# Fitting a nanobody to a helical face of an outer membrane efflux protein

How does a binder grip a surface where greasy side chains lie among charges and exposed backbone? Covering the greasy parts releases water, but any polar group buried along the way needs a new partner. That was the problem posed by this mostly helical site on an outer membrane efflux protein from Flavobacteriaceae. Nothing was measured: every structure and outcome here was computed.

The target, possibly one domain of the protein: MRNAKVNLEAQKILKEQLLVSIVRDFNNAWDDYENKLSVYRLQEHNIKTAQNNFDRTEEQFKLGQINSIEFRQAQINLLNAELSRNQAKYLAKIAEMQMLQISGDLLNIEF

The starting nanobody: QVQLVESGGGLVQAGGSLRLSCAASGYTFGRTIMGWYRQAPGKERELVAGIVVDTGLAYYADSVKGRFTISRDNAKNTVYLQMNSLKPEDTAVYYCAAIVLRPPPSRYWGQGTQVTVSS

Here is the predicted structure of the unmutated complex.
């Protein structure tokens, strides 16, 4: 009798600790998602600037106003902006999946 | 005190569609997850779809993926479940629930709405 009552109380405490932990993990994942999404939005804006700069540099190269090394640097700068935007998108997607997984856990826990 | 009121249930033939609504009152939205659950006679309640209200991100049980869509209208404090291509096995009482993630977290249930799909 006494051992069964103690085991039931221990199970209740463990469930409460699990819920606290999952809520903390969800809020941390939500914050991470918002941060990753903010970085992605910034990189989407920056790629527009890099594209405009490349287009202008391409015209200067066609007119002979810059050499091939300067033109290649503009190409590299645009590529790096595209890679940075793609990396930020990927990281935001990973954070989204983490948050969604934890939200499912929360919806399936009784409390 | 948060109250959830479901509506839109009813009788429909297989292949048909229904749209469920869950209107929330008595609460200003913060970090909130909402979900639709269903319980068929003699079975345990199961999660059907969920949505992170503030972000709009949604997920679905495998059994309804591609057929059901969860959505929100934050101006009306309402979450919807659009159920298409309904099957007799979708017959159940559908419940809306909300989890408010303020410490301590709280879950609220609606009263349920019956969905019956005839073959």
């Amino acid at each position: 009798m006494r051992n069964a009552k103690v085991n039931l109380e221990a199970q209740k405490i463990l469930k409460e600790q699990l819920l606290v932990s999952i809520v903390r993990d969800f809020n941390n994942a939500w914050d991470d998602y918002e941060n990753k999404l903010s970085v992605y939005r910034l990189q989407e804006h920056n790629i527009k600037t890099a594209q405009n700069n490349f287009d202008r540099t391409e015209e200067q190269f066609k007119l002979g106003q810059i050499n091939s090394i300067e033109f290649r640097q503009a190409q590299i700068n645009l590529l790096n902006a595209e890679l940075s935007r793609n990396q930020a998108k990927y990281l935001a997607k990973i954070a989204e999946m983490q948050m969604l997984q934890i939200s499912g856990d929360l919806l399936n826990i009784e409390f | 005190q948060v109250q959830l009121v479901e509506s839109g249930g009813g009788l429909v033939q297989a292949g048909g569609s229904l749209r469920l609504s869950c209107a929330a009152s008595g609460y200003t939205f913060g970090r909130t997850i909402m979900g639709w659950y269903r319980q068929a006679p003699g079975k345990e309640r199961e999660l059907v779809a969920g949505i992170v209200v503030d972000t709009g991100l949604a997920y679905y049980a495998d059994s309804v993926k591609g057929r059901f869509t969860i959505s929100r209208d934050n101006a009306k404090n309402t979450v919807y479940l659009q159920m298409n291509s309904l099957k007799p096995e979708d017959t159940a009482v559908y419940y809306c629930a909300a989890i408010v993630l303020r410490p301590p977290p709280s879950r609220y249930w609606g009263q349920g709405t019956q969905v019956t799909v005839s073959s």

Numbering runs sequentially along each chain, without an antibody scheme. Each trial made one or more swaps in the incumbent, the best design up to that point.

## Arg31 to Lys

Consider Arg31 to Lys, in CDR1, which worsened predicted binding. Arginine had hydrogen-bonded to the target's Asn27, backbone included, while lying against Trp30 and forming a salt bridge with Asp31. Lysine kept the packing and the salt bridge but lost Asn27. Charge alone was apparently insufficient, since arginine's broad guanidinium can serve several partners at once. Arg31 stayed.

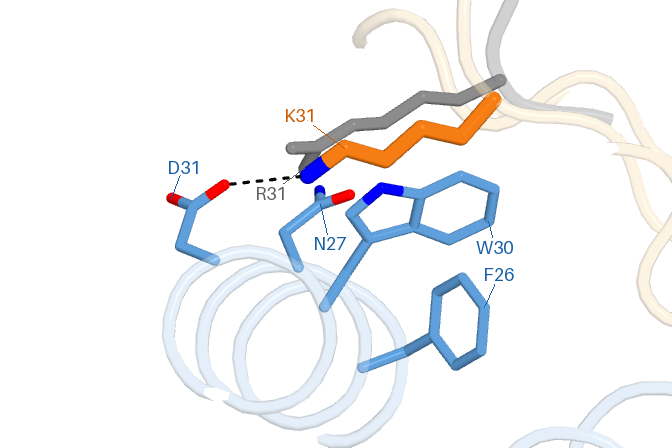
Arg31 to Lys near the target's Asn27, Trp30 and Asp31, with the old side chain gray, the new one orange and target residues blue. Each close-up shows one of several predicted models, with close polar atoms joined by dashes; the discussion ignores those that don't recur across predictions.

## Leu57 to Phe

The binder carrying Leu57 to Phe, in CDR2, roughly matched the incumbent in predicted binding. Leucine had rested against the target's Tyr33, Glu96, Met99 and Leu100. The ring kept all but Leu100, so its extra bulk reached nothing new, and the swap was set aside.

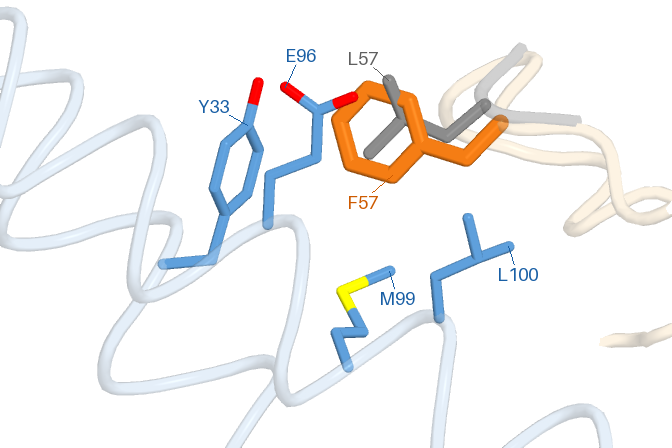
Leu57 to Phe beside the target's Tyr33, Glu96, Met99 and Leu100.

## Leu57 to Ile

Following Leu57 to Ile, modelled binding was enhanced. Isoleucine touched the same target residues as leucine, and the binder's framework Tyr37 actually stopped packing against the target's Leu107. Branching closer to the backbone may have suited the loop, but the contacts did not explain the gain. This design became the incumbent.

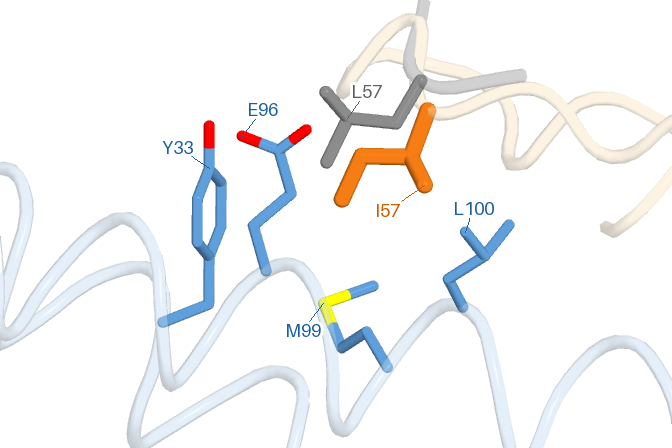
Leu57 to Ile with the target's Tyr33, Glu96, Met99 and Leu100.

## Gly50 to Tyr

Now consider Gly50 to Tyr, also in CDR2, which improved predicted binding. Glycine had only grazed the target's Leu107. Tyrosine lay against Leu107 and Ser103 and hydrogen-bonded to that serine, although the binder's Ile33 lost its hold on Ser103, Leu106 and Leu107. A ring with a polar tip probably filled a gap on this partly polar surface. Tyr50 was carried forward.

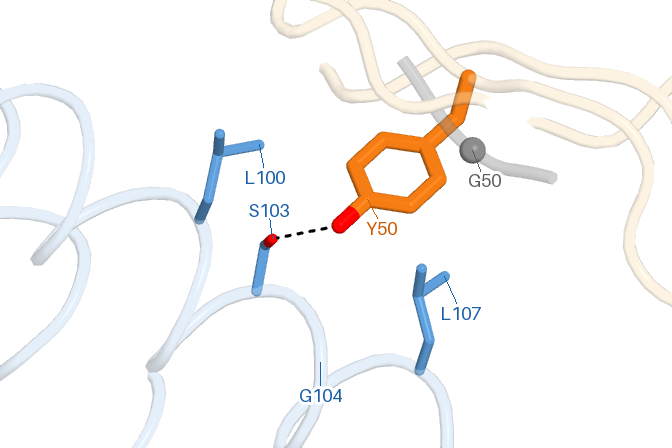
Gly50 to Tyr near the target's Leu100, Ser103, Gly104 and Leu107.

## Phe29 to Ser, Thr55 to Phe and Ile57 to Ser

The binder carrying Phe29 to Ser, Thr55 to Phe and Ile57 to Ser was predicted to outperform the incumbent. Position 29, in CDR1, made no lasting contact either way. In CDR2, Phe55 extended threonine's coverage of the target's Trp30 and Tyr33 to Glu34 and Met99. Ser57 gave up Tyr33 and Met99 but gained a hydrogen bond to Glu96.

Elsewhere in the binder, Ile33 recovered its lost packing, while Tyr50 lost its bond to the target's Ser103, Arg31 a salt bridge to Glu34, and Val52 its contact with Phe26. A ring among aromatics and a hydroxyl beside an acid both made chemical sense, but this trial could not divide the credit. All three swaps were kept.

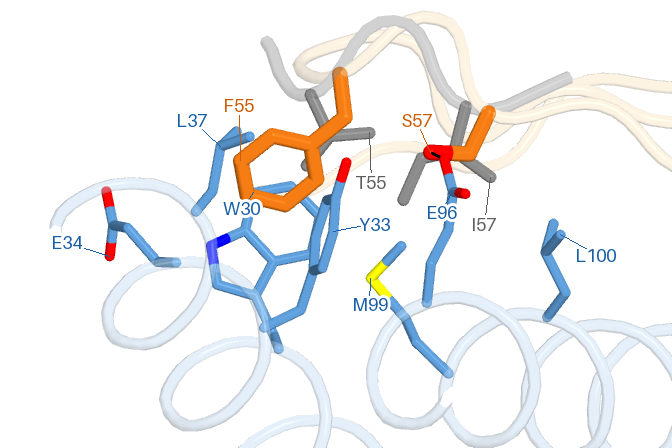
Thr55 to Phe and Ile57 to Ser with the target's Trp30, Tyr33, Glu34, Glu96, Met99 and Leu100.

## Ile33 to Ala, Phe55 to Leu and Ser106 to Asp

Following Ile33 to Ala, Phe55 to Leu and Ser106 to Asp, predicted binding fell sharply. In CDR1, alanine lost isoleucine's packing against the target's Phe26, Ser103, Leu106 and Leu107. Leu55 kept the ring's partners, and Asp106, in CDR3, lost a faint touch on Phe111. A cavity at position 33 was a plausible cause, though no swap was tested alone. The incumbent stood.

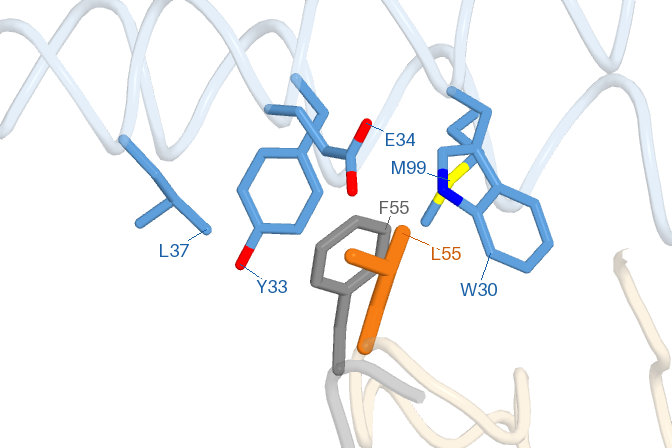
Phe55 to Leu beside the target's Trp30, Tyr33, Glu34 and Met99.

## Ile33 to Val

Consider a gentler trim, Ile33 to Val, which left predicted binding about the same. Valine, one carbon shorter, let go of the target's Leu106 but still met Phe26, Ser103 and Leu107. That seemed to be enough coverage, and with nothing gained, Ile33 remained.

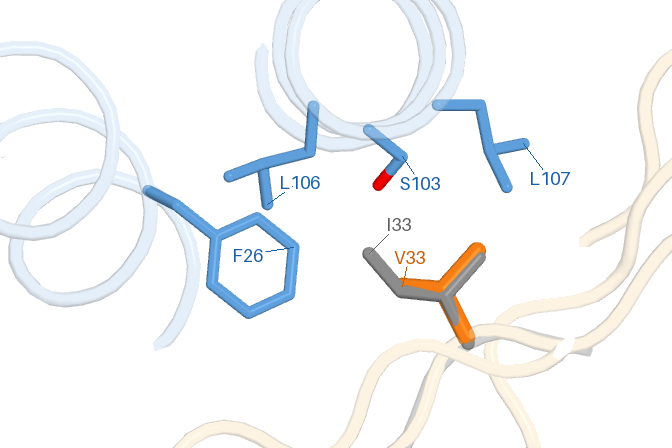
Ile33 to Val among the target's Phe26, Ser103, Leu106 and Leu107.

## Pro105 to Ala

The binder carrying Pro105 to Ala, in CDR3, ran level with the incumbent in modelled binding. Proline had touched the target's Leu19, Val23 and Phe111, whereas alanine reached only Phe111. The lost contacts apparently bore little load. The swap was not adopted.

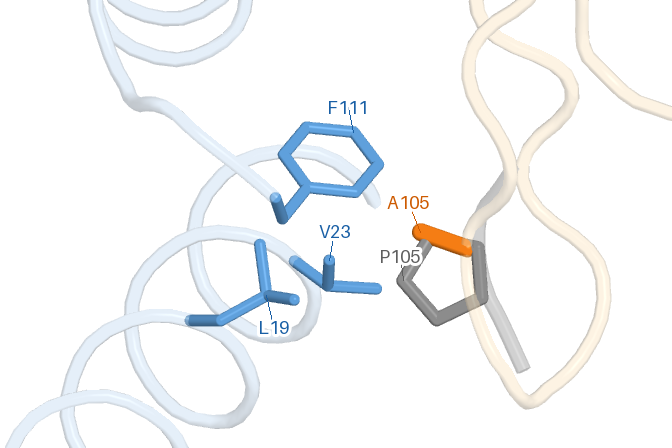
Pro105 to Ala near the target's Leu19, Val23 and Phe111.

## Leu101 to Gly

Following Leu101 to Gly, also in CDR3, predicted binding was essentially unaltered. Packing against the target's Val23, Phe26 and Leu106 vanished, but the glycine backbone hydrogen-bonded to Asn27. The binder's Arg31 also picked up Phe26, and its Pro103 picked up Val23, so neighbours may have made up the loss. Leu101 stayed.

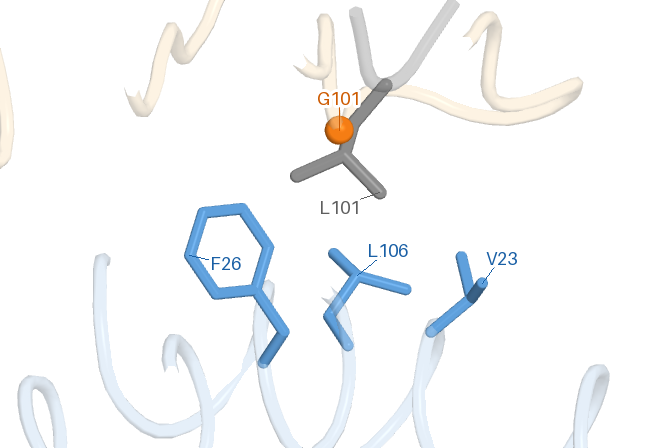
Leu101 to Gly with the target's Val23, Phe26 and Leu106.

## Ser57 to Ala, Ile99 to Gly and Leu101 to Phe

Consider Ser57 to Ala, Ile99 to Gly and Leu101 to Phe, which together weakened predicted binding. Alanine could not hydrogen-bond to the target's Glu96. Glycine, in CDR3, abandoned isoleucine's packing on Leu106, Leu107 and Phe111. Phe101 traded Val23 for Phe111 and gained a backbone bond to Asn27. The missing hydroxyl or the uncovered greasy patch could each have mattered, and the set was dropped.

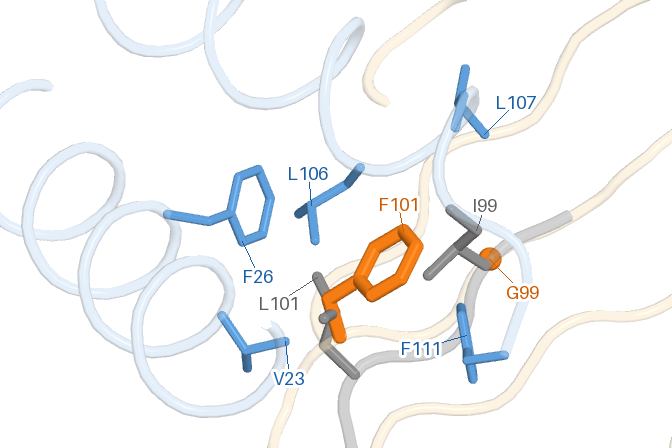
Ile99 to Gly and Leu101 to Phe near the target's Val23, Phe26, Leu106, Leu107 and Phe111.

## Phe55 to Thr

The binder carrying Phe55 to Thr was predicted to underperform the incumbent. Threonine still touched the target's Trp30, Tyr33 and Met99 but lost Glu34, and the binder's Ile33 slipped off Leu106. This lone reversal suggested that the ring had contributed to the earlier joint gain, probably by covering the aromatic patch more fully. Phe55 was retained.

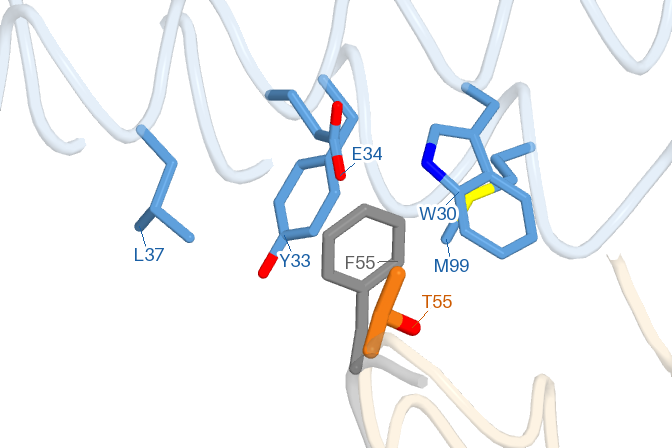
Phe55 to Thr beside the target's Trp30, Tyr33, Glu34 and Met99.

## Ile33 to Thr

Following Ile33 to Thr, computed binding hardly changed. Threonine lost the target's Phe26, Leu106 and Leu107 but hydrogen-bonded to Ser103. Among other shifts, the binder's Val52 gained Phe26 and Leu100, while its Tyr37 and Leu47 lost Leu107. Polar bonding and repacking may have offset the losses, so this position did not seem to demand a pure hydrocarbon. The incumbent kept Ile33.

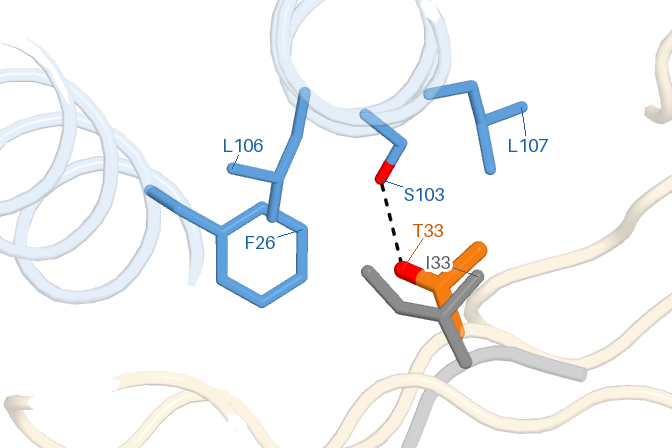
Ile33 to Thr among the target's Phe26, Ser103, Leu106 and Leu107.

## Tyr50 to Gly, Phe55 to Thr and Arg107 to Gln

Consider Tyr50 to Gly, Phe55 to Thr and Arg107 to Gln, which lowered predicted binding. In the incumbent, Tyr50 hydrogen-bonded to the target backbone at Leu100 and Gly104 and packed broadly, whereas glycine merely brushed Leu107. Thr55 lost Glu34 and Met99. In CDR3, Arg107 had bonded to the target backbone at Leu106, Leu107 and Ile109, while glutamine bonded at Ile109 and Phe111.

Both rings had already proved useful in single swaps, so the decline could not be pinned on glutamine. None of these swaps was kept.

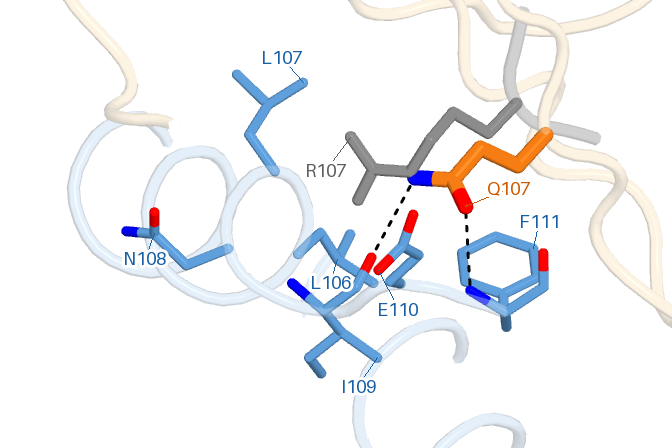
Arg107 to Gln along the target's Leu106, Leu107, Ile109 and Phe111.

## Ser106 to Asn

The binder carrying Ser106 to Asn was on a par with the incumbent in predicted binding. Both small polar side chains only skimmed the target's Phe111, as one might expect at the rim of an interface. Serine stayed.

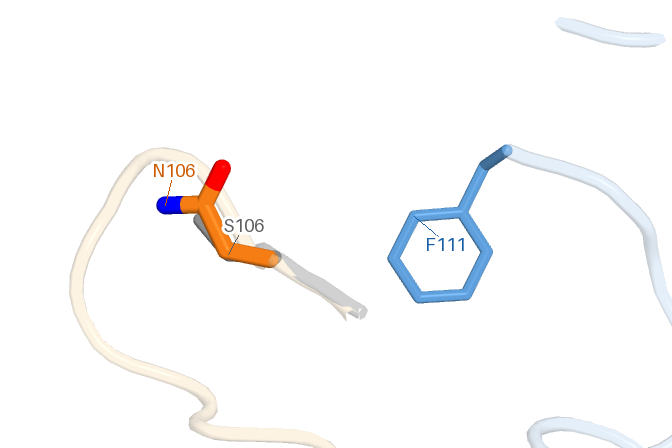
Ser106 to Asn near the target's Phe111.

## Ile99 to Val

Following Ile99 to Val, modelled binding held steady. Valine lost the target's Leu106 but kept Leu107 and Phe111. The binder's Tyr37 gained a hydrogen bond to Asn108, and its Leu47 lost Leu107. A smaller branched side chain apparently covered enough of the patch, but it did not displace Ile99.

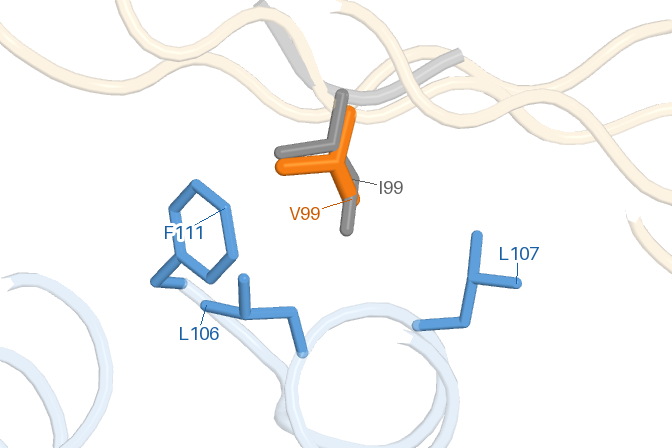
Ile99 to Val with the target's Leu106, Leu107 and Phe111.

## Thr32 to Asp, Tyr59 to Arg and Pro105 to Glu

Consider Thr32 to Asp, Tyr59 to Arg and Pro105 to Glu, which together left predicted binding much as it was. Position 32, in CDR1, hardly met the target's Trp30 in either form. In CDR2, Arg59 firmed up a glancing contact with Leu100 and hydrogen-bonded to Gln101. Glu105 kept only Val23 of proline's partners. These positions seemed peripheral enough to accept charge, though opposing effects could have cancelled. The incumbent was unchanged.

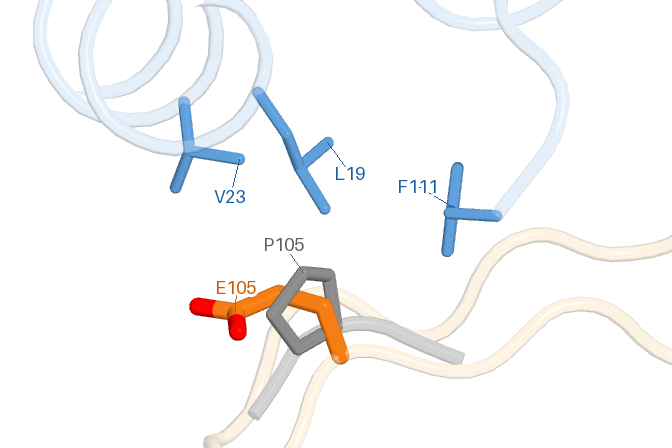
Pro105 to Glu near the target's Leu19, Val23 and Phe111.

## Tyr50 to His

The binder carrying Tyr50 to His was predicted to bind about as well as the incumbent. Histidine lost the target's Gly104 but kept the backbone bond to Leu100, still packed on Leu100, Ser103 and Leu107, and added a hydrogen bond to Ser103. Either polar ring seemed able to fill the space and satisfy its polar groups. Tyr50 remained.

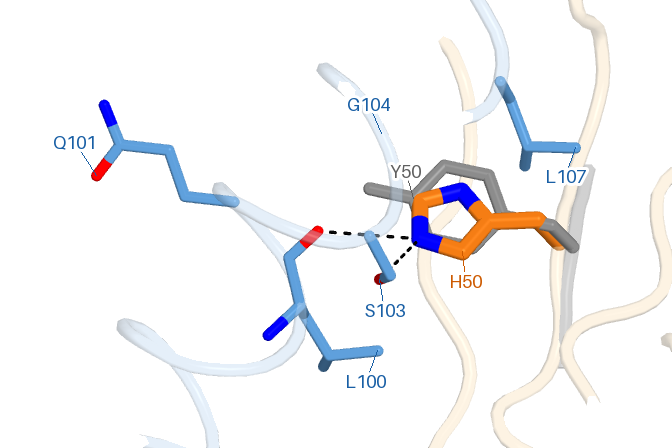
Tyr50 to His beside the target's Leu100, Ser103, Gly104 and Leu107.

## The resulting design

The best design overall carried Phe29 to Ser, Gly50 to Tyr, Thr55 to Phe and Leu57 to Ser, the last by way of isoleucine. It was predicted to bind far better than the starting nanobody, and its interface was modelled with confidence.

Its sequence: QVQLVESGGGLVQAGGSLRLSCAASGYTSGRTIMGWYRQAPGKERELVAYIVVDFGSAYYADSVKGRFTISRDNAKNTVYLQMNSLKPEDTAVYYCAAIVLRPPPSRYWGQGTQVTVSS

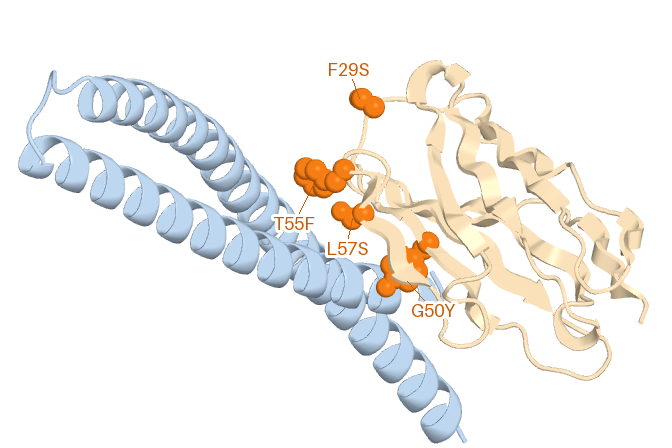
The whole final complex, with the target pale blue, the binder pale orange and the side chains that differ from the start as orange spheres.

## What this target wanted from a binder

The predictions favored two rings in CDR2: a polar one at binder position 50, tyrosine or histidine, against the target's Leu100, Ser103 and Leu107, and phenylalanine at 55, over Trp30, Tyr33 and Met99. They also favored arginine at 31, which joined the target's Asn27 and Asp31. Serine at 57 offered Glu96 a hydrogen bond and Arg107 held the target backbone around Leu107, though neither was tested alone.

Around the target's Phe26, Leu106, Leu107 and Phe111, the models accepted branched side chains: isoleucine, valine or threonine at binder position 33, and isoleucine or valine at 99. Positions 101, 105 and 106 tolerated the single swaps tried.

The choices to avoid, on these predictions, were lysine at 31, glycine at 50 and threonine at 55. Alanine at 33 and glycine at 99 remained suspect, having appeared only in losing combinations. Overall, the predictions favored broad cover of the greasy surface, with hydrogen-bonding partners for the polar groups within it.